The target is the JmjC domain of JmjC domain-containing histone demethylation protein 1 from Debaryomyces hansenii: SDVDSFGKSFRRPRIVRDMDLVDKVWNDKSPRPKVTKYCLMSVTGSFTDFHIDFSGTSVYYTVCSGSKTFLMYPPTEQNLDIYTSWCLQPDQNYMWFGDFTKAFKGKGCTPSGGFKVTLSPGDLFIIPSGWIHAVFTPEDSLVIGGNFLTLMDLSMHLRIYEIEK

The starting binder is a nanobody of 122 residues, numbered sequentially rather than by an antibody scheme: QVQLQESGGGLVQAGGSLRLSCAASGSISSIDVMGWYRQAPGKEREFVATILGNGYANYADSVKGRFTISRDNAKNTVYLQMNSLKPEDTAVYYCAVHALGGWRSGGAYNYWGQGTQVTVSS

Here is the predicted structure of the unmutated complex.
């Protein structure tokens, strides 16, 4: 077997490595993108408002200590349309995403299918491409995470690219 | 399961101030959003301000700099300090709580108060 799952500090989970398109197609002499794994320390009360991760990549999080609470909305056609409009609001005046209303197919709609999940030490959490999420830190935390891109993500990646530009 | 009781509305002259309060019964976490909306006669309900338990707040353009939202987590109470009031601030003000369920059950839970009237005379 490949020794890439052993001997590396801060190794990504095996399922992430097996699915990551960057690992499968990155074979030239250029340096690999440096954003594929990171260590994040957060203080109690930290909040990151709703967003879709870097160009629609998938993300993994492993909590080493403390806790993280994720607020999640799936990337349905309706939710992405609402998200796009929400992002186009004037800067500094974003209302809470969950309360934002936009006409969709002739009907005023708010984001749907939302839920929250709180991670404990040892939990592995994977956010697939396109998922709209916010992150709250209930207590000081240490997290290992990173971005990756799968073949299943390519169409969502292109859609998020259009939303971002 | 969450009930909201608003107070502090009334009649005030332009340029004056009011402070609205809304106490919530039931379980409210710091990630649950508390906030204020308003509805003037013949108009759609509009966003005024929201706040999380950690103090993260958002405001509508029309009130930014004049209104301040705050939250007392121990009392499950949200406040709206309204300064420099204008006649166009006249509306029924509604307290709201927005919460999401767990990942298995899901769902959005939106709780609304009965509203309190604010009238700003010129």
């Amino acid at each position: 077997s490949d020794v890439d799952s052993f001997g590396k500090s801060f190794r990504r989970p095996r399922i992430v490595r097996d699915m990551d398109l960057v690992d499968k197609v990155w074979n030239d002499k250029s340096p690999r993108p440096k954003v594929t794994k990171y260590c994040l320390m957060s203080v109690t009360g930290s909040f990151t408002d709703f967003h879709i991760d870097f160009s629609g990549t998938s993300v993994y999080y492993t909590v080493c200590s403390g806790s993280k609470t994720f607020l999640m909305y799936p990337p349905t056609e309706q939710n992405l349309d609402i998200y796009t409009s929400w992002c186009l609001q004037p800067d500094q005046n974003y209302m809470w995403f969950g309360d934002f209303t936009k006409a969709f197919k002739g009907k005023g709609c708010t984001p749907s299918g939302g839920f929250k999940v709180t991670l404990s030490p040892g939990d592995l959490f994977i956010i697939p491409s396109g998922w709209i999420h916010a992150v709250f830190t209930p207590e000081d935390s240490l997290v290992i995470g990173g971005n990756f891109l799968t073949l299943m993500d390519l169409s969502m990646h292109l859609r998020i690219y259009e939303i971002e530009k | 399961q969450v009930q909201l009781q608003e107070s502090g509305g009334g009649l005030v002259q332009a340029g004056g101030s009011l402070r609205l309060s809304c106490a919530a019964s039931g379980s409210i976490s710091s990630i649950d959003v508390m906030g204020w909306y308003r509805q003037a006669p013949g108009k759609e309900r509009e966003f005024v301000a929201t706040i999380l338990g950690n103090g993260y707040a958002n405001y509508a353009d029309s009130v930014k700099g004049r209104f301040t939202i705050s939250r007392d987590n121990a009392k499950n109470t949200v406040y709206l300090q309204m300064n420099s009031l204008k006649p166009e601030d006249t509306a029924v003000y509604y307290c709201a709580v927005h919460a999401l369920g767990g990942w298995r059950s899901g769902g959005a839970y939106n709780y609304w108060g009965q509203g309190t009237q604010v009238t700003v005379s010129s």

The site is rich in aromatic side chains, including the target's Phe47, Tyr73, Tyr94, Trp96, Phe115 and Phe136, with charges supplied by Asp49, Asp99 and Lys116. The nanobody meets it with all three CDR loops and part of its framework. Nothing here has been made or assayed, so every structure and binding effect is a prediction. Each mutant adds one edit to the running best, initially the starting binder, and is compared with it.

Trp103Asp, in CDR3, is predicted to weaken binding sharply. The tryptophan lies against the target's Phe115 and Val117, while its backbone hydrogen-bonds to that of Lys116. With aspartate, the model cannot place the nanobody reliably. A small, charged group is probably a poor substitute for a broad ring on this greasy patch.

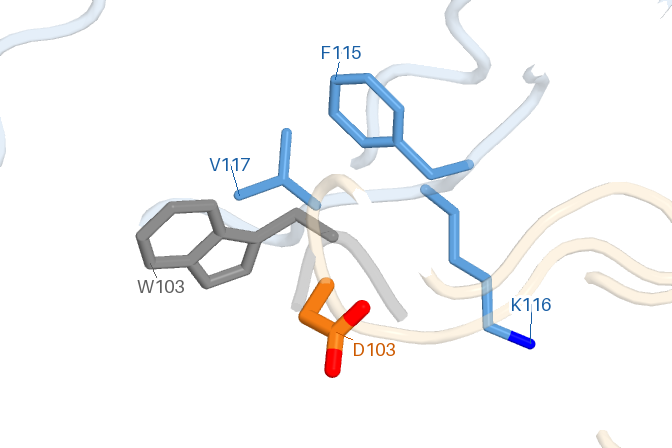
Trp103Asp beside target Phe115, Lys116 and Val117, with the old side chain gray, the new one orange and target residues blue. Only one of the repeated predictions is pictured each time, with dashes for its possible hydrogen bonds; the text counts only contacts that most of the models share.

With Gly101Arg, also in CDR3, predicted affinity decreases steeply. The glycine makes a backbone hydrogen bond with the target's Lys116, and the mutant has no dependable binding geometry. Glycine permits backbone shapes that other residues resist, and this loop may need one.

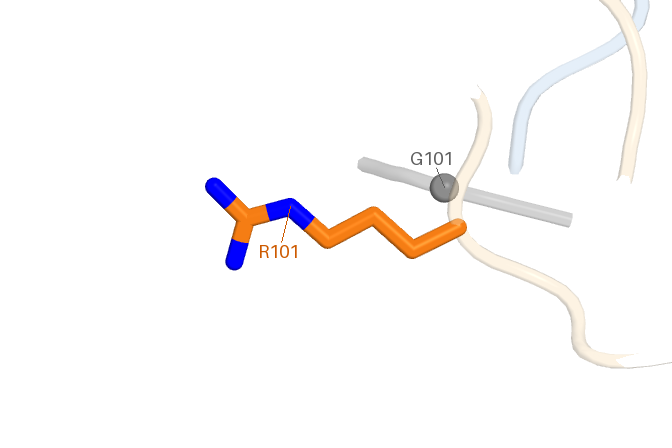
Gly101Arg laid onto the earlier pose, with no target residue close enough to draw.

Ser30Met, in CDR1, makes the nanobody more likely to bind, by the model. Both residues touch the target's Phe136, so the partner is unchanged. Methionine's longer, flexible, nonpolar side chain plausibly covers that ring better than a small hydroxyl does. This mutant becomes the running best.

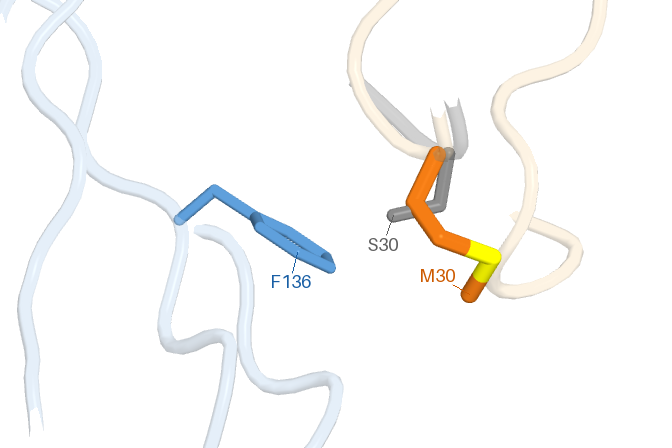
Ser30Met next to target Phe136.

Tyr56Arg is predicted to weaken binding greatly. This CDR2 tyrosine does two jobs, resting against the target's Phe47 and Asp49 and hydrogen-bonding to the latter. Arginine could in principle pair with the aspartate, but no convincing complex emerges. The ring and its precisely placed hydroxyl seem to matter more than an opposite charge.

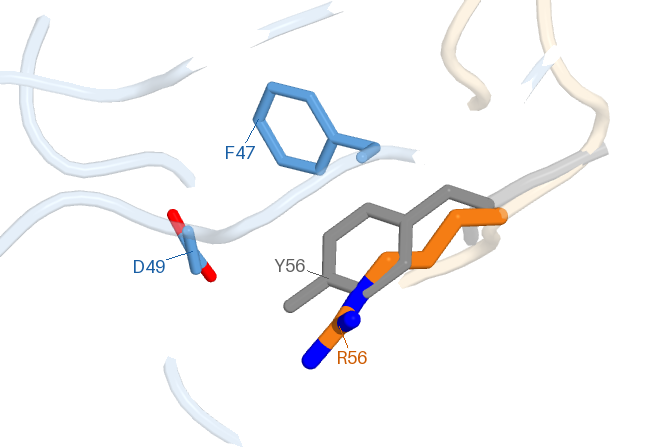
Tyr56Arg laid onto the earlier pose, near target Phe47 and Asp49.

Gly101Tyr leaves the nanobody far less likely to bind, by the model. The placement becomes uncertain, and with it CDR3's backbone bond to target Lys116. Since a neutral ring fares as arginine does, charge is unlikely to be the main problem.

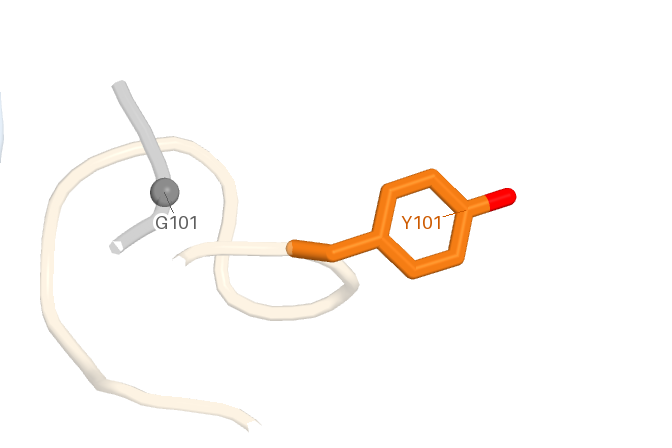
Gly101Tyr laid onto the earlier pose, with no target residue near enough to show.

Predicted affinity falls a long way with Asp32Arg in CDR1. The aspartate forms a salt bridge with the target's Lys116. In the mutant the nanobody docks differently, with arginine pairing with target Asp49, hydrogen-bonding to the Phe50 backbone and touching Trp86 and Cys87. Repulsion from the lysine may disfavor the original arrangement, and the new contacts evidently do not compensate.

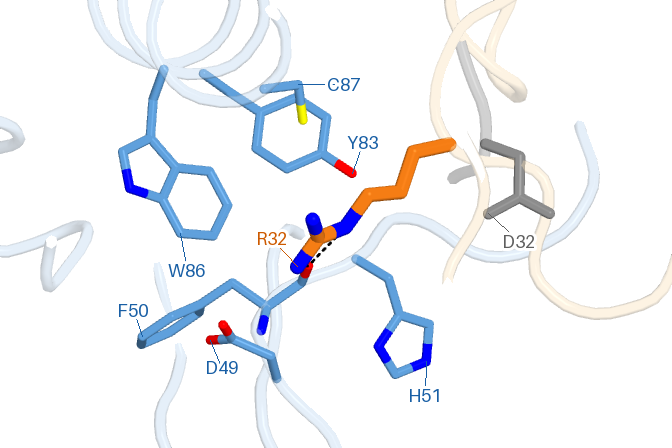
Asp32Arg with the old binder laid onto the new pose, among target Asp49, Phe50, Trp86 and Cys87.

Gly101Val brings a large decrease in predicted affinity. Here the CDR3 backbone bond to target Lys116 survives, and the binder's His98 gains contact with target Trp96, but its Asp32 loses the salt bridge to Lys116. Three very different replacements at 101 all cost heavily, suggesting that the loop needs glycine's small size or backbone freedom.

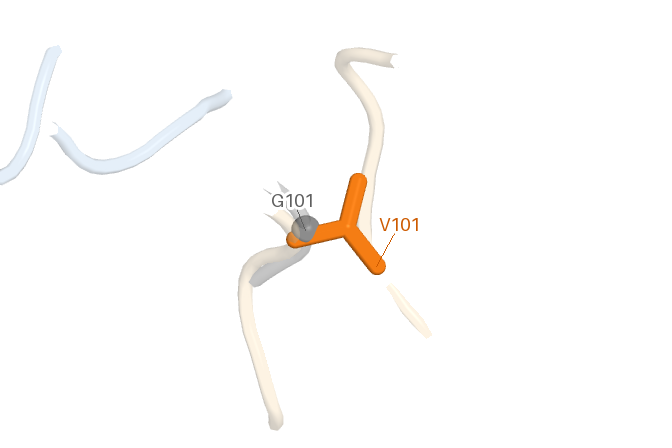
Gly101Val, with no target residue within drawing range.

Leu100Phe, in CDR3, is predicted to weaken binding. Leucine nestles among the target's Leu71, Tyr73, Gly114 and Phe115. Phenylalanine keeps all of these and reaches Lys116 too, while the binder's Asp32 loses its salt bridge to that lysine. The larger ring may crowd a spot that leucine already fills.

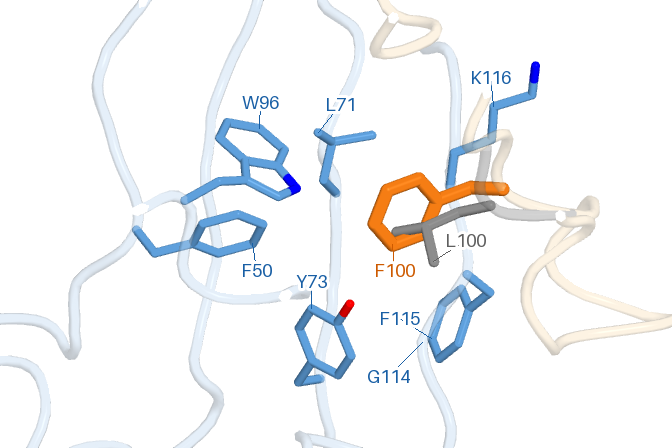
Leu100Phe among target Leu71, Tyr73, Gly114, Phe115 and Lys116.

By the model, Gly107Val is much less likely to bind. This CDR3 glycine hydrogen-bonds, backbone to backbone, with the target's Gly114, and the valine mutant finds no reliable fit. Such a close approach of two main chains probably leaves little room for a branched side chain.

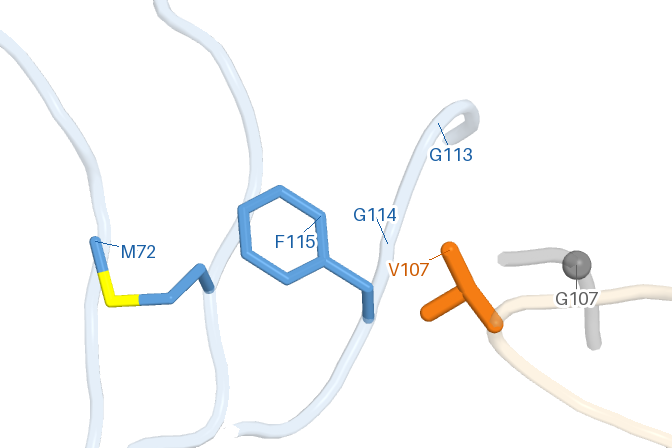
Gly107Val laid onto the earlier pose, near target Gly113, Gly114 and Phe115.

Met30Phe cuts predicted affinity severely. One might expect a ring in CDR1 to stack on the target's Phe136, which methionine touches, but the complex becomes uncertain instead. Being hydrophobic is apparently not enough: methionine may bend into a space that a rigid ring cannot occupy.

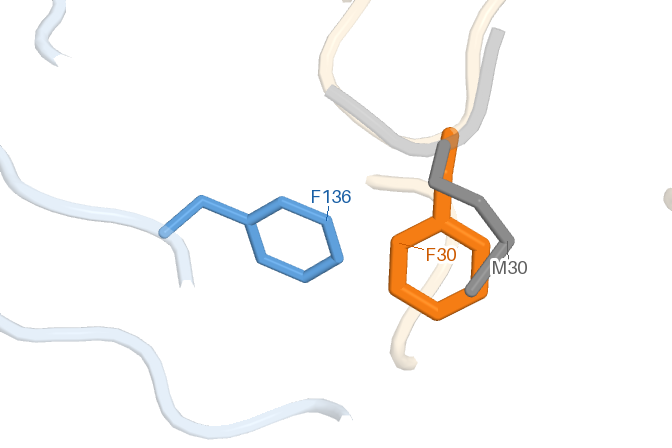
Met30Phe beside target Phe136.

With Asn58Lys in CDR2, predicted affinity increases. Asparagine touches only the target's Tyr94. Lysine runs along Asn93, Tyr94, Met95 and Trp96 and forms a salt bridge with Asp49. Both parts of the side chain seem useful, the hydrocarbon stem for packing and the charged tip for pairing. The edit joins Ser30Met in the running best.

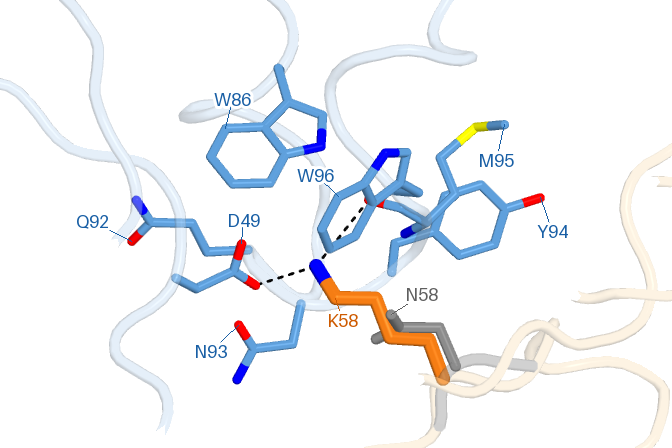
Asn58Lys with target Asp49, Asn93, Tyr94, Met95 and Trp96.

Asn54Asp is predicted to weaken binding drastically. The CDR2 asparagine sits against the target's Gly45 and Phe136 and hydrogen-bonds to the Gly45 backbone. Aspartate has nearly the same shape, yet the model loses confidence in the docking. The likely costs are a lost hydrogen-bond donor and a charge pressed against a nonpolar ring.

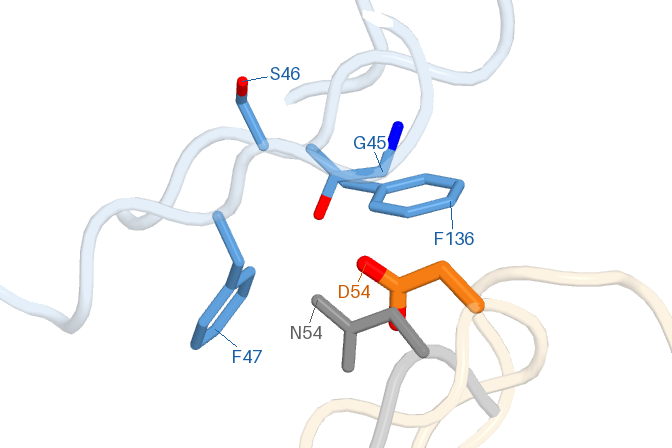
Asn54Asp near target Gly45, Ser46, Phe47 and Phe136.

His98Tyr, in CDR3, leaves predicted affinity about the same. Histidine hydrogen-bonds to the target's Asp99, whereas tyrosine bonds to Tyr73 and leans on Trp96, Gly98 and Asp99. This looks like an even trade, and the running best keeps histidine.

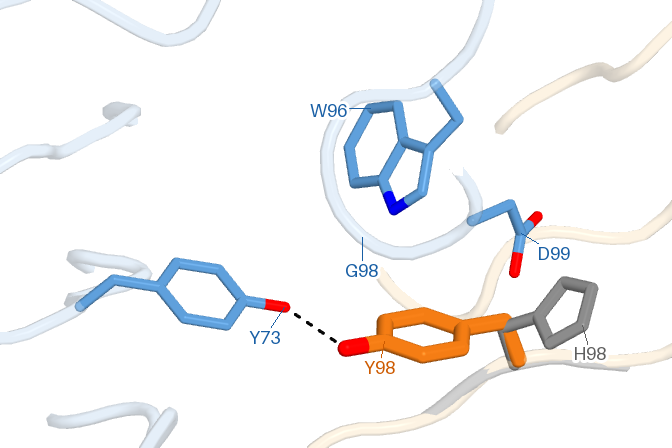
His98Tyr among target Tyr73, Trp96, Gly98 and Asp99.

Gly107Leu makes binding far less likely, by the model. As with valine, there is no trustworthy placement to preserve CDR3's backbone bond to target Gly114. Moving the branch farther from the main chain does not help, so side-chain bulk in general may be the obstacle.

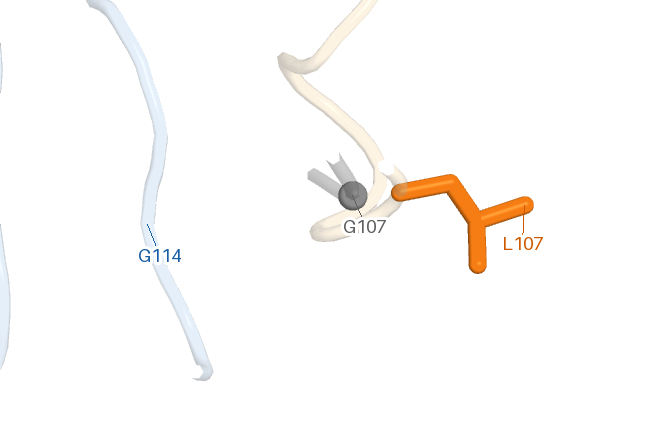
Gly107Leu next to target Gly114.

A large drop in predicted affinity follows Val33Tyr in CDR1. Valine makes a compact nonpolar contact with the target's Trp96, and the tyrosine mutant does not settle into a credible complex. The gap may be too tight for a long aromatic side chain.

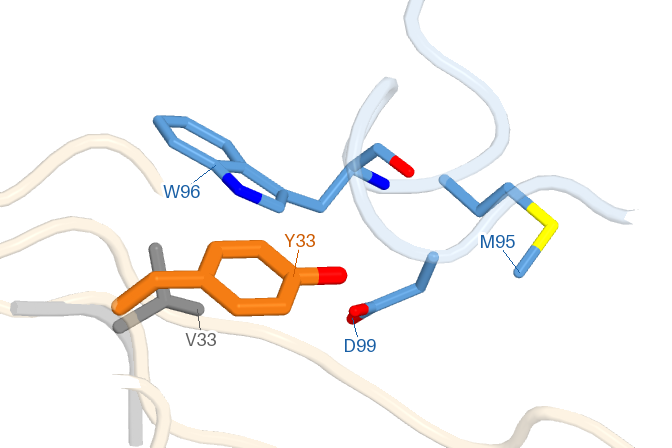
Val33Tyr laid onto the earlier pose, near target Met95, Trp96 and Asp99.

Val33Phe is also predicted to weaken binding, though less severely. The ring keeps valine's contact with target Trp96 and adds target Phe47, but the binder's Leu52 loses touch with Trp96. Phenylalanine appears to gain its place at a neighbor's expense, and tyrosine's extra hydroxyl may make that fit harder still.

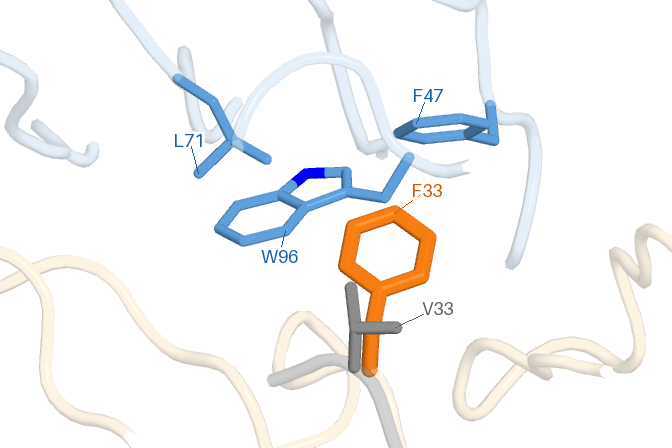
Val33Phe with target Phe47, Leu71 and Trp96.

Ile31Arg, in CDR1, lowers predicted affinity greatly. Isoleucine rests against the target's Lys116 and Phe136, while the arginine mutant cannot be positioned with confidence. The edit removes a compact hydrophobic side chain and puts a positive charge near a lysine, and either could be responsible.

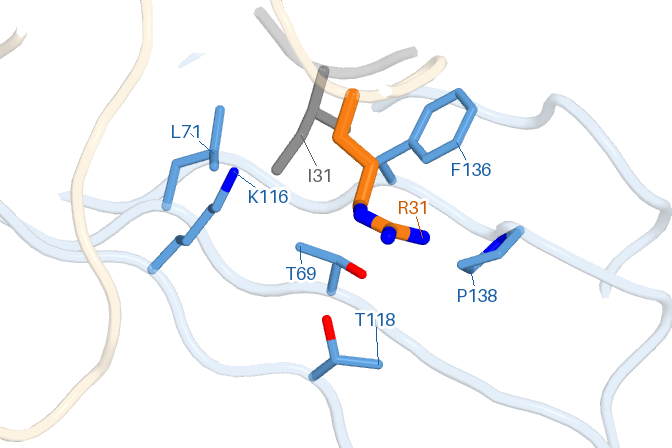
Ile31Arg near target Thr69, Leu71, Lys116 and Phe136.

The best design overall is Ser30Met + Asn58Lys, which has a confidently modelled interface and is predicted to bind far more strongly than the starting nanobody. Its sequence is: QVQLQESGGGLVQAGGSLRLSCAASGSISMIDVMGWYRQAPGKEREFVATILGNGYAKYADSVKGRFTISRDNAKNTVYLQMNSLKPEDTAVYYCAVHALGGWRSGGAYNYWGQGTQVTVSS

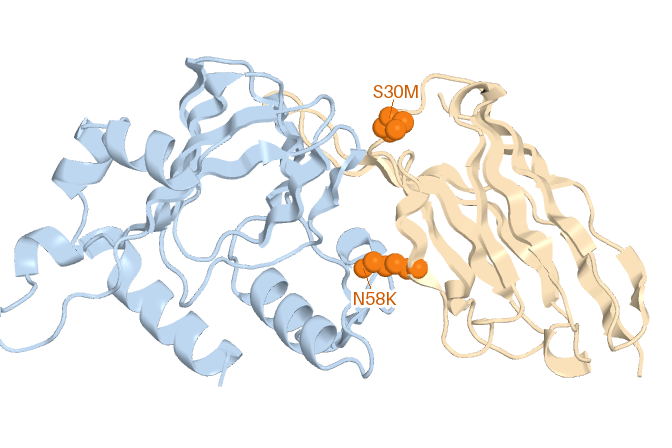
The final complex, with the target pale blue, the binder pale orange and the side chains that differ from the start as orange spheres.

Against this target, the predictions favor a CDR3 that lies close along the strand from Gly114 to Val117, held by backbone hydrogen bonds. That means glycine at binder positions 101 and 107, tryptophan at 103 against target Phe115, and leucine at 100 beside target Leu71 and Tyr73. Binder position 98 accepts histidine or tyrosine.

Around the target's Phe136, they favor flexible methionine at binder position 30, isoleucine at 31 and neutral asparagine at 54. Target Trp96 suits a small valine at 33, while target Asp49 is well served by tyrosine at 56 and lysine at 58. Binder position 32 prefers aspartate to arginine, although its salt bridge is absent from the final model and so may be dispensable.

The predictions disfavor side chains on the two CDR3 glycines, aromatic rings at binder positions 30, 33 and 100, and charges at 31, 54, 56 and 103. Touching more target residues is no guarantee of a gain: the favored edits put long, flexible side chains where short polar ones stood.